# Substitutions in a minibinder against an HTH cro/C1-type domain-containing protein

The target was a bacterial HTH cro/C1-type domain-containing protein.

Target sequence: MKKIETTDLKGFAEMMGVDYHLVLVKDQLIRKIKAECEKHQISQRKLAKRVPGLTHDRVSKIFNGQVGHMTVDKLIEILSHLDITAHITFEESEAA

Starting binder sequence: SLPEIVAQLHELVEKMENSDNEPEEMERIVDFIQYLVDHKGSPELMREFRKIKKEFMRVIRRRRREQRRRRNQ

Predicted starting complex, target first:
Amino acid sequence: MKKIETTDLKGFAEMMGVDYHLVLVKDQLIRKIKAECEKHQISQRKLAKRVPGLTHDRVSKIFNGQVGHMTVDKLIEILSHLDITAHITFEESEAA
Amino acid sequence: SLPEIVAQLHELVEKMENSDNEPEEMERIVDFIQYLVDHKGSPELMREFRKIKKEFMRVIRRRRREQRRRRNQ
Repeated sequence: MKKIETTDLKGFAEMMGVDYHLVLVKDQLIRKIKAECEKHQISQRKLAKRVPGLTHDRVSKIFNGQVGHMTVDKLIEILSHLDITAHITFEESEAA
Repeated sequence: SLPEIVAQLHELVEKMENSDNEPEEMERIVDFIQYLVDHKGSPELMREFRKIKKEFMRVIRRRRREQRRRRNQ
């Protein structure tokens, strides 16, 4: 049976110069930031004012998914200013 | 390089067309590829991907029509 597998997507991410698992982590953090802002009616401008060193331009890029220069550290910091604590869990790979 | 990336995207379209992935699964795969392109893509890659995305969506729509037909029989 033919299926597009994780290894195909990892190969494409590698070709783009991007770590596949890092992109997945950043995507989860961004989705949470967006959800919390929507929940509390926090505008992009208001979010930028809450977080030291965060410009409105950078917030706009986060909301559009353009975070190649954003670190996980910064995304976690943004969440902390939204009163969200990020927790890390680990999963072991199942056999193939 | 852009030509290599575009070639790989076309290979993924062909693999999806010949796959037994479910339409919902295909949509998630396309969303992830879109995210990668948005994450680090150039304006040129974004333009090319817009064209290629139409091919992905044609495959997905065909599979959803087949899925619906199976349920109605």

All structures were computed, and the binding outcomes drawn from them are predictions rather than measurements.

## Helix 1 and the flanks of the interface

The L9W mutant was predicted to engage the target about as strongly as the starting design, which remained the incumbent. In the binder's first helix, tryptophan rested against target Phe12 just as leucine had. The larger side chain found no new partner, although contacts shifted elsewhere.

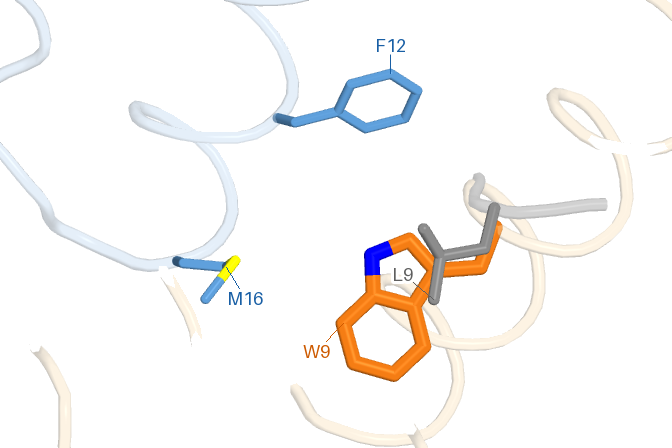
Binder substitution L9W beside target Phe12 and Met16, with the old side chain in gray, the new one in orange and target residues in blue. Dashes in these pictures mark polar contacts in a single prediction; the description keeps to bonds found in a majority of the models.

With N21L and H39E together, the complex was expected to form about as readily, so neither was kept. In a binder loop, Leu21 still touched target Ile4 but lacked the asparagine's hydrogen bond to that residue's backbone and its contact with target Lys3. In helix 2, Glu39 retained target Gly68 but gave up Val18 and Val67. These losses carried no evident net cost.

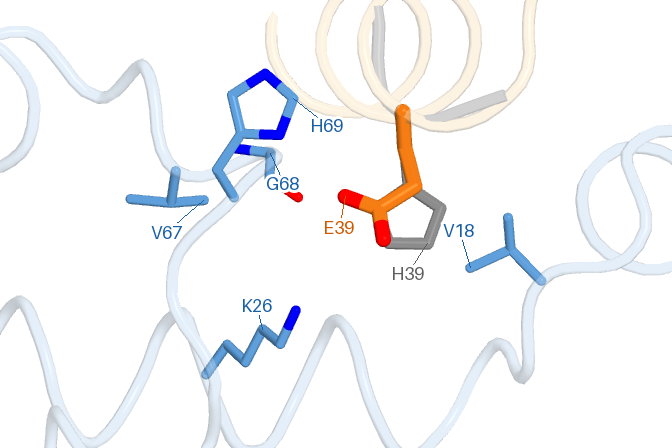
H39E near target Val18, Lys26, Val67, Gly68 and His69, with the old binder superimposed on the new pose.

## The facing surfaces of helices 1 and 2

The pair Q8E and Y35F helped predicted binding, and this mutant became the incumbent. Glu8 in helix 1 lay against target Phe12 and Met15, as glutamine had. In helix 2, Tyr35 had touched only target Val23, whereas Phe35 also reached Lys26, Asp27, Ile30, Gly65 and Val67. Wider burial of the ring could have contributed, but the substitutions were not tested separately here.

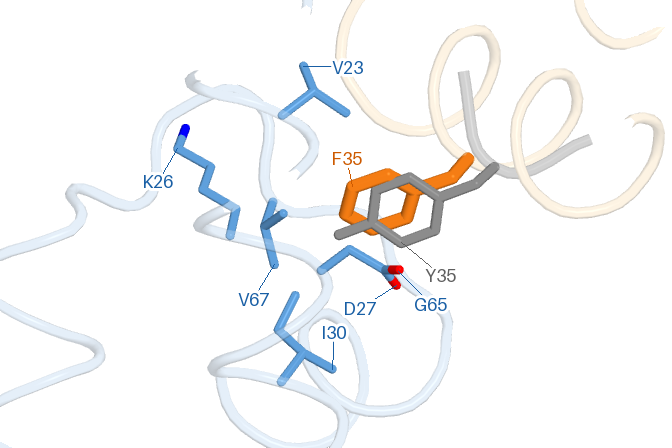
Y35F among target Val23, Lys26, Asp27, Ile30, Gly65 and Val67.

The mutant combining L12I and L36E was predicted to engage the target less strongly than the incumbent and was discarded. Binder Leu12 had packed against target Phe12, while isoleucine only grazed Phe12 and Ile4. Binder Glu36 kept the leucine's contacts with target Phe12 and Ala13 but lost Val23. A carboxylate is costly to bury among nonpolar groups, though the poorer fit at position 12 may also have mattered.

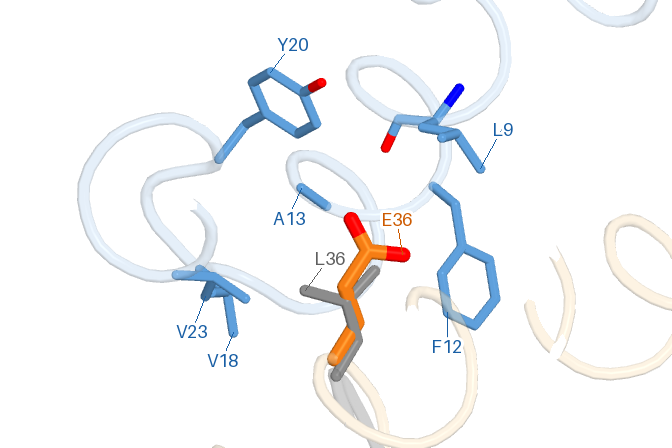
L36E with target Leu9, Phe12, Ala13, Val18, Tyr20 and Val23.

With Q34L, the modelled complex formed more readily, and the substitution was carried forward. Gln34 in helix 2 had made no lasting contact, and leucine merely brushed target Asn64 and Gly65. Meanwhile binder Phe32 gained target Asp27, Val37 gained Phe12 and Asp38 gained Gln66, while binder Ile33 and Phe35 shed some contacts. The benefit may therefore have come from a resettling of the helix.

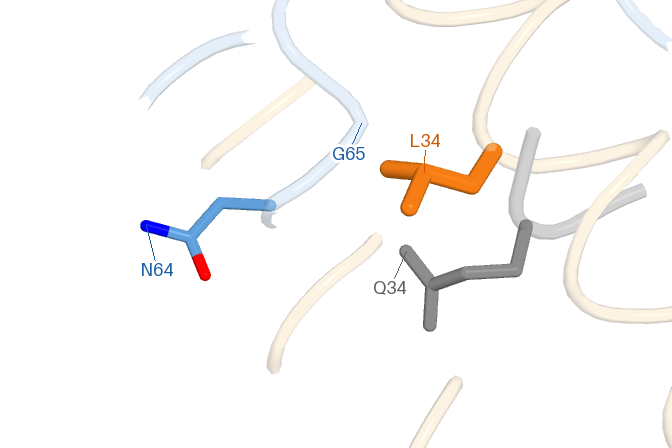
Q34L next to target Asn64 and Gly65.

Together, K15M and K40A helped predicted binding, and both joined the incumbent. Binder Met15 in helix 1 kept the lysine's contact with target Ile4 but surrendered its salt bridge to target Asp8. Binder Ala40 in helix 2 still touched target Met16, without the lysine's hydrogen bond to its backbone. Uncharged residues may have suited these nonpolar neighbors better, although neither substitution could be credited alone.

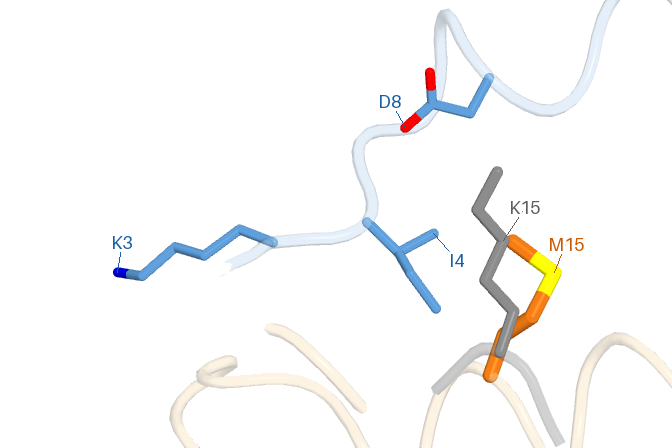
K15M beside target Lys3, Ile4 and Asp8.

## The aromatic residues of helix 2

The mutant carrying E8I and F32L bound less strongly than the incumbent in the prediction and was set aside. Binder Ile8 preserved the contacts with target Phe12 and Met15. Binder Phe32 had spanned target Thr6, Leu9, Tyr20, Val23, Leu24 and Asp27, but leucine fell short of Tyr20, Val23 and Asp27. Underfilling this broad site was the likelier cause, though not an isolated one.

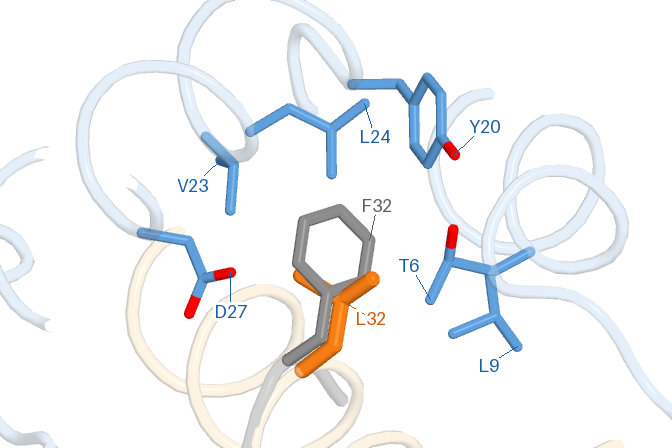
F32L among target Thr6, Leu9, Tyr20, Val23, Leu24 and Asp27.

With F35Y, the complex was expected to form more readily, so the incumbent regained its original tyrosine. Both rings packed against target Asp27, Ile30, Gly65 and Val67, and binder Glu25 newly reached target Lys3. The contacts did not reveal what the hydroxyl added. This result also cautioned against crediting the earlier gain to phenylalanine, although the surrounding sequence had since changed.

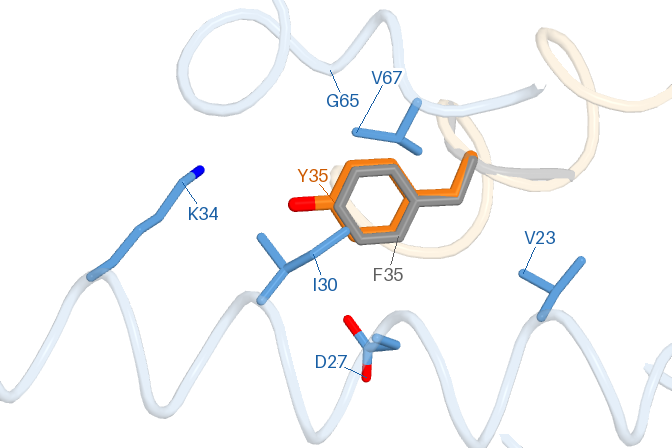
F35Y with target Val23, Asp27, Ile30, Lys34, Gly65 and Val67.

## Around target Ile4 and Phe12

M16K greatly hindered predicted binding and was rejected. Binder Met16 in helix 1 had only skimmed target Ile4, and lysine made no persistent contact, a difference too small to explain the result. However, binder Ser19 and Asn21 also lost their packing against target Ile4, and binder Leu12 lost target Leu9. The methionine may have supported the local fold in a way that a charged residue could not.

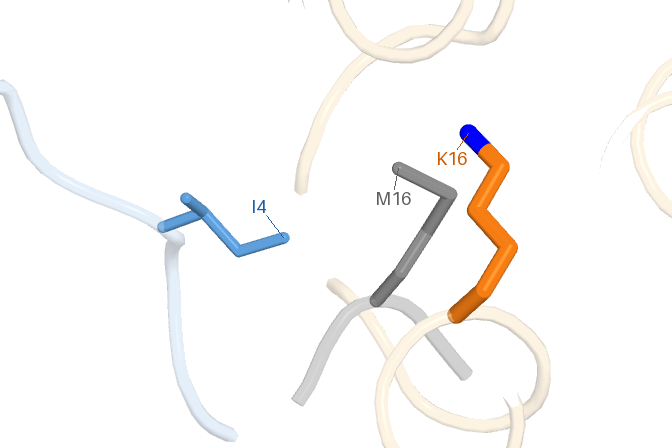
Binder substitution M16K near target Ile4.

The I33F mutant was predicted to engage the target less strongly than the incumbent, and isoleucine stayed. From helix 2, Ile33 had touched target Leu9, and phenylalanine added target Phe12 and Met16. At the same time, binder Ile5, Leu36 and Val37 all lost Phe12. The ring appeared to crowd out neighbors that already fitted, so its extra reach did not amount to a better interface.

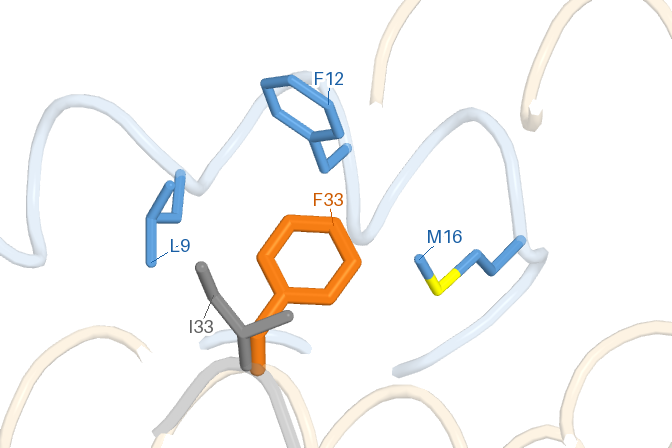
I33F against target Leu9, Phe12 and Met16.

With E8Y, the modelled complex formed about as readily, and the incumbent stood. Tyrosine covered the same target residues as glutamate, Phe12 and Met15, while binder Leu12 and Leu36 slipped away from Phe12. An aromatic ring offered no net advantage here.

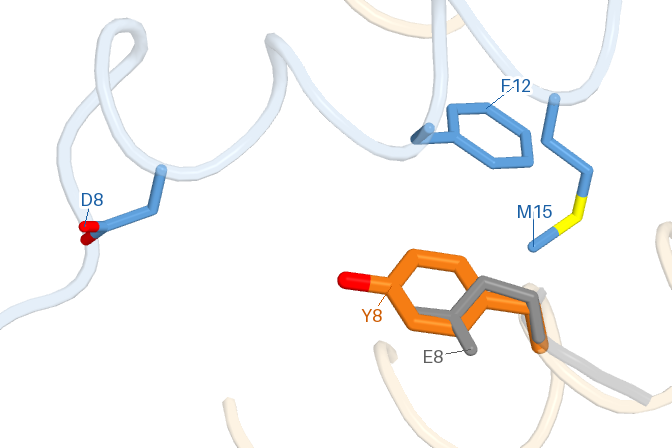
E8Y beside target Asp8, Phe12 and Met15.

L9F was essentially neutral for predicted binding and was not kept. Like leucine and tryptophan before it, phenylalanine at this binder position touched only target Phe12, with gains and losses elsewhere. The position seemed to accept large hydrophobic residues without rewarding added bulk.

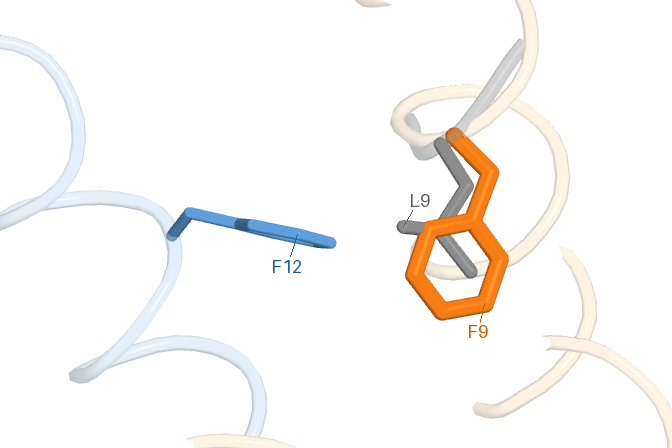
Binder substitution L9F against target Phe12.

## Along helix 2 and across to helix 1

The mutant with R28L and L36K engaged the target far less strongly than the incumbent in the model and was discarded. The binder also adopted a different pose. Its Arg28 had lain against the like-charged target Arg31, whereas Leu28 met target Val23, Asp27 and Gly65. Binder Lys36 abandoned the leucine's site on target Phe12, Ala13 and Val23 and touched Gly17 instead. Both mutants with a charge at position 36 had now fared worse, suggesting a need for hydrophobicity there, although each carried a second substitution.

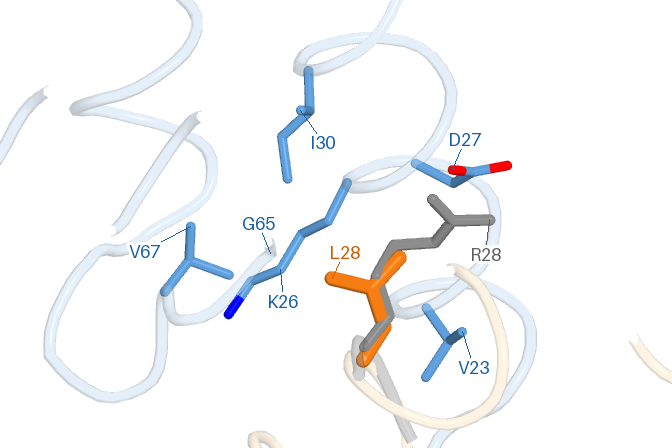
R28L near target Val23, Lys26, Asp27, Ile30, Gly65 and Val67, with the old binder superimposed on the new pose.

With I5L, the complex was expected to form about as readily, and the incumbent was retained. Early in helix 1, either isomer lay against target Phe12, Met15 and Met16, though binder Leu36 lost Phe12 in the mutant. The branching of the side chain apparently mattered little on this nonpolar patch.

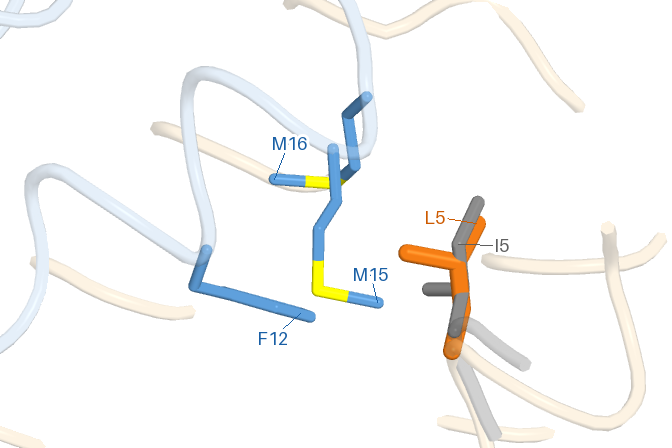
I5L against target Phe12, Met15 and Met16.

D38P severely hindered predicted binding and was rejected. Late in helix 2, Asp38 had packed against target Gln66 and hydrogen-bonded to the backbone of Val67 and Gly68 in a target loop. Proline lost those bonds and barely reached Gly68, while binder Tyr35 lost target Val67 and binder Val37 lost target Phe12. Because proline also disrupts helices, the penalty may have reflected both missing bonds and a distorted backbone.

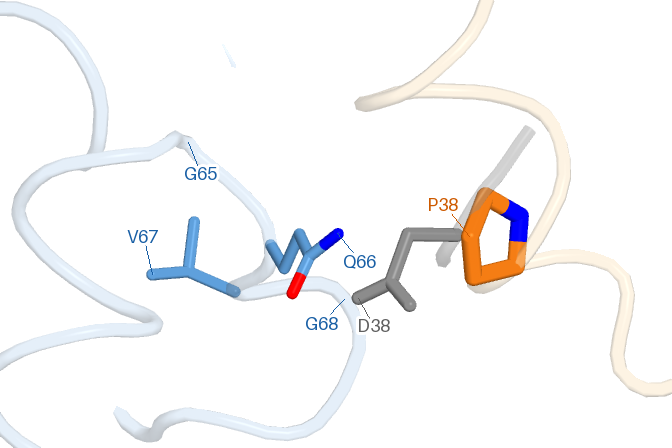
D38P beside target Gly65, Gln66, Val67 and Gly68.

The E8M mutant was predicted to engage the target about as strongly as the incumbent, and glutamate remained. Methionine touched target Phe12 and Met15, as had every residue tried at binder position 8. A more hydrophobic side chain again brought no clear gain.

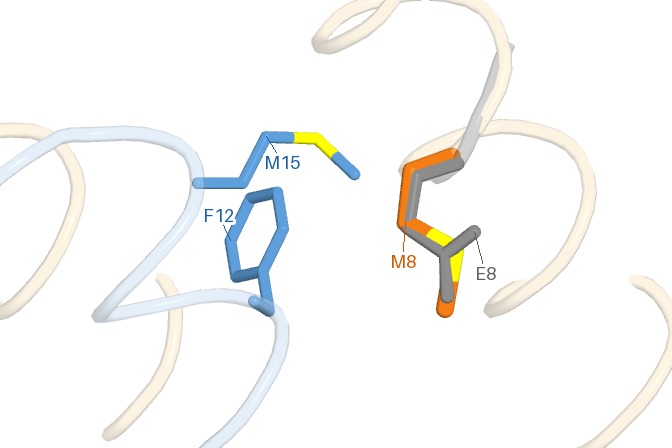
E8M against target Phe12 and Met15.

## The assembled interface

The best design carried Q8E, K15M, Q34L and K40A, with tyrosine restored at position 35. Its predicted binding was far better than that of the starting design, and its interface was modelled with confidence.

Final binder sequence: SLPEIVAELHELVEMMENSDNEPEEMERIVDFILYLVDHAGSPELMREFRKIKKEFMRVIRRRRREQRRRRNQ

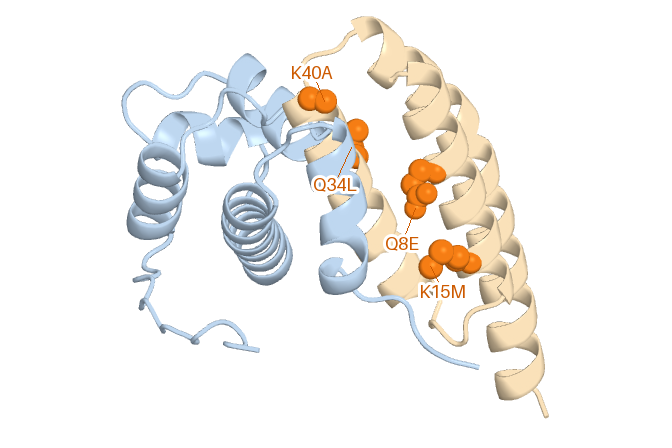
The whole final complex, with the target in pale blue, the binder in pale orange and side chains that differ from the start as orange spheres.

The predictions favored a closely fitted hydrophobic surface around target Phe12, supplied by binder Ile5, Leu9, Leu12, Leu36 and Val37, with Ile33 alongside on target Leu9. Positions 5, 8 and 9 tolerated alternatives without benefiting from them. Along helix 2, the models favored aromatic rings: probably phenylalanine at binder position 32, across target Leu9, Tyr20, Val23 and Leu24, and tyrosine at 35, against target Ile30 and Val67.

At the margins, the predictions favored binder Asp38 bonding to the backbone of the target loop, leucine at 34, methionine at 16, and the pairing of methionine at 15 with alanine at 40. They argued against lysine at binder position 16, a bulky ring at 33 and proline at 38. Less certainly, since the evidence came from paired substitutions, they also disfavored a smaller residue at 32 and either charge at 36.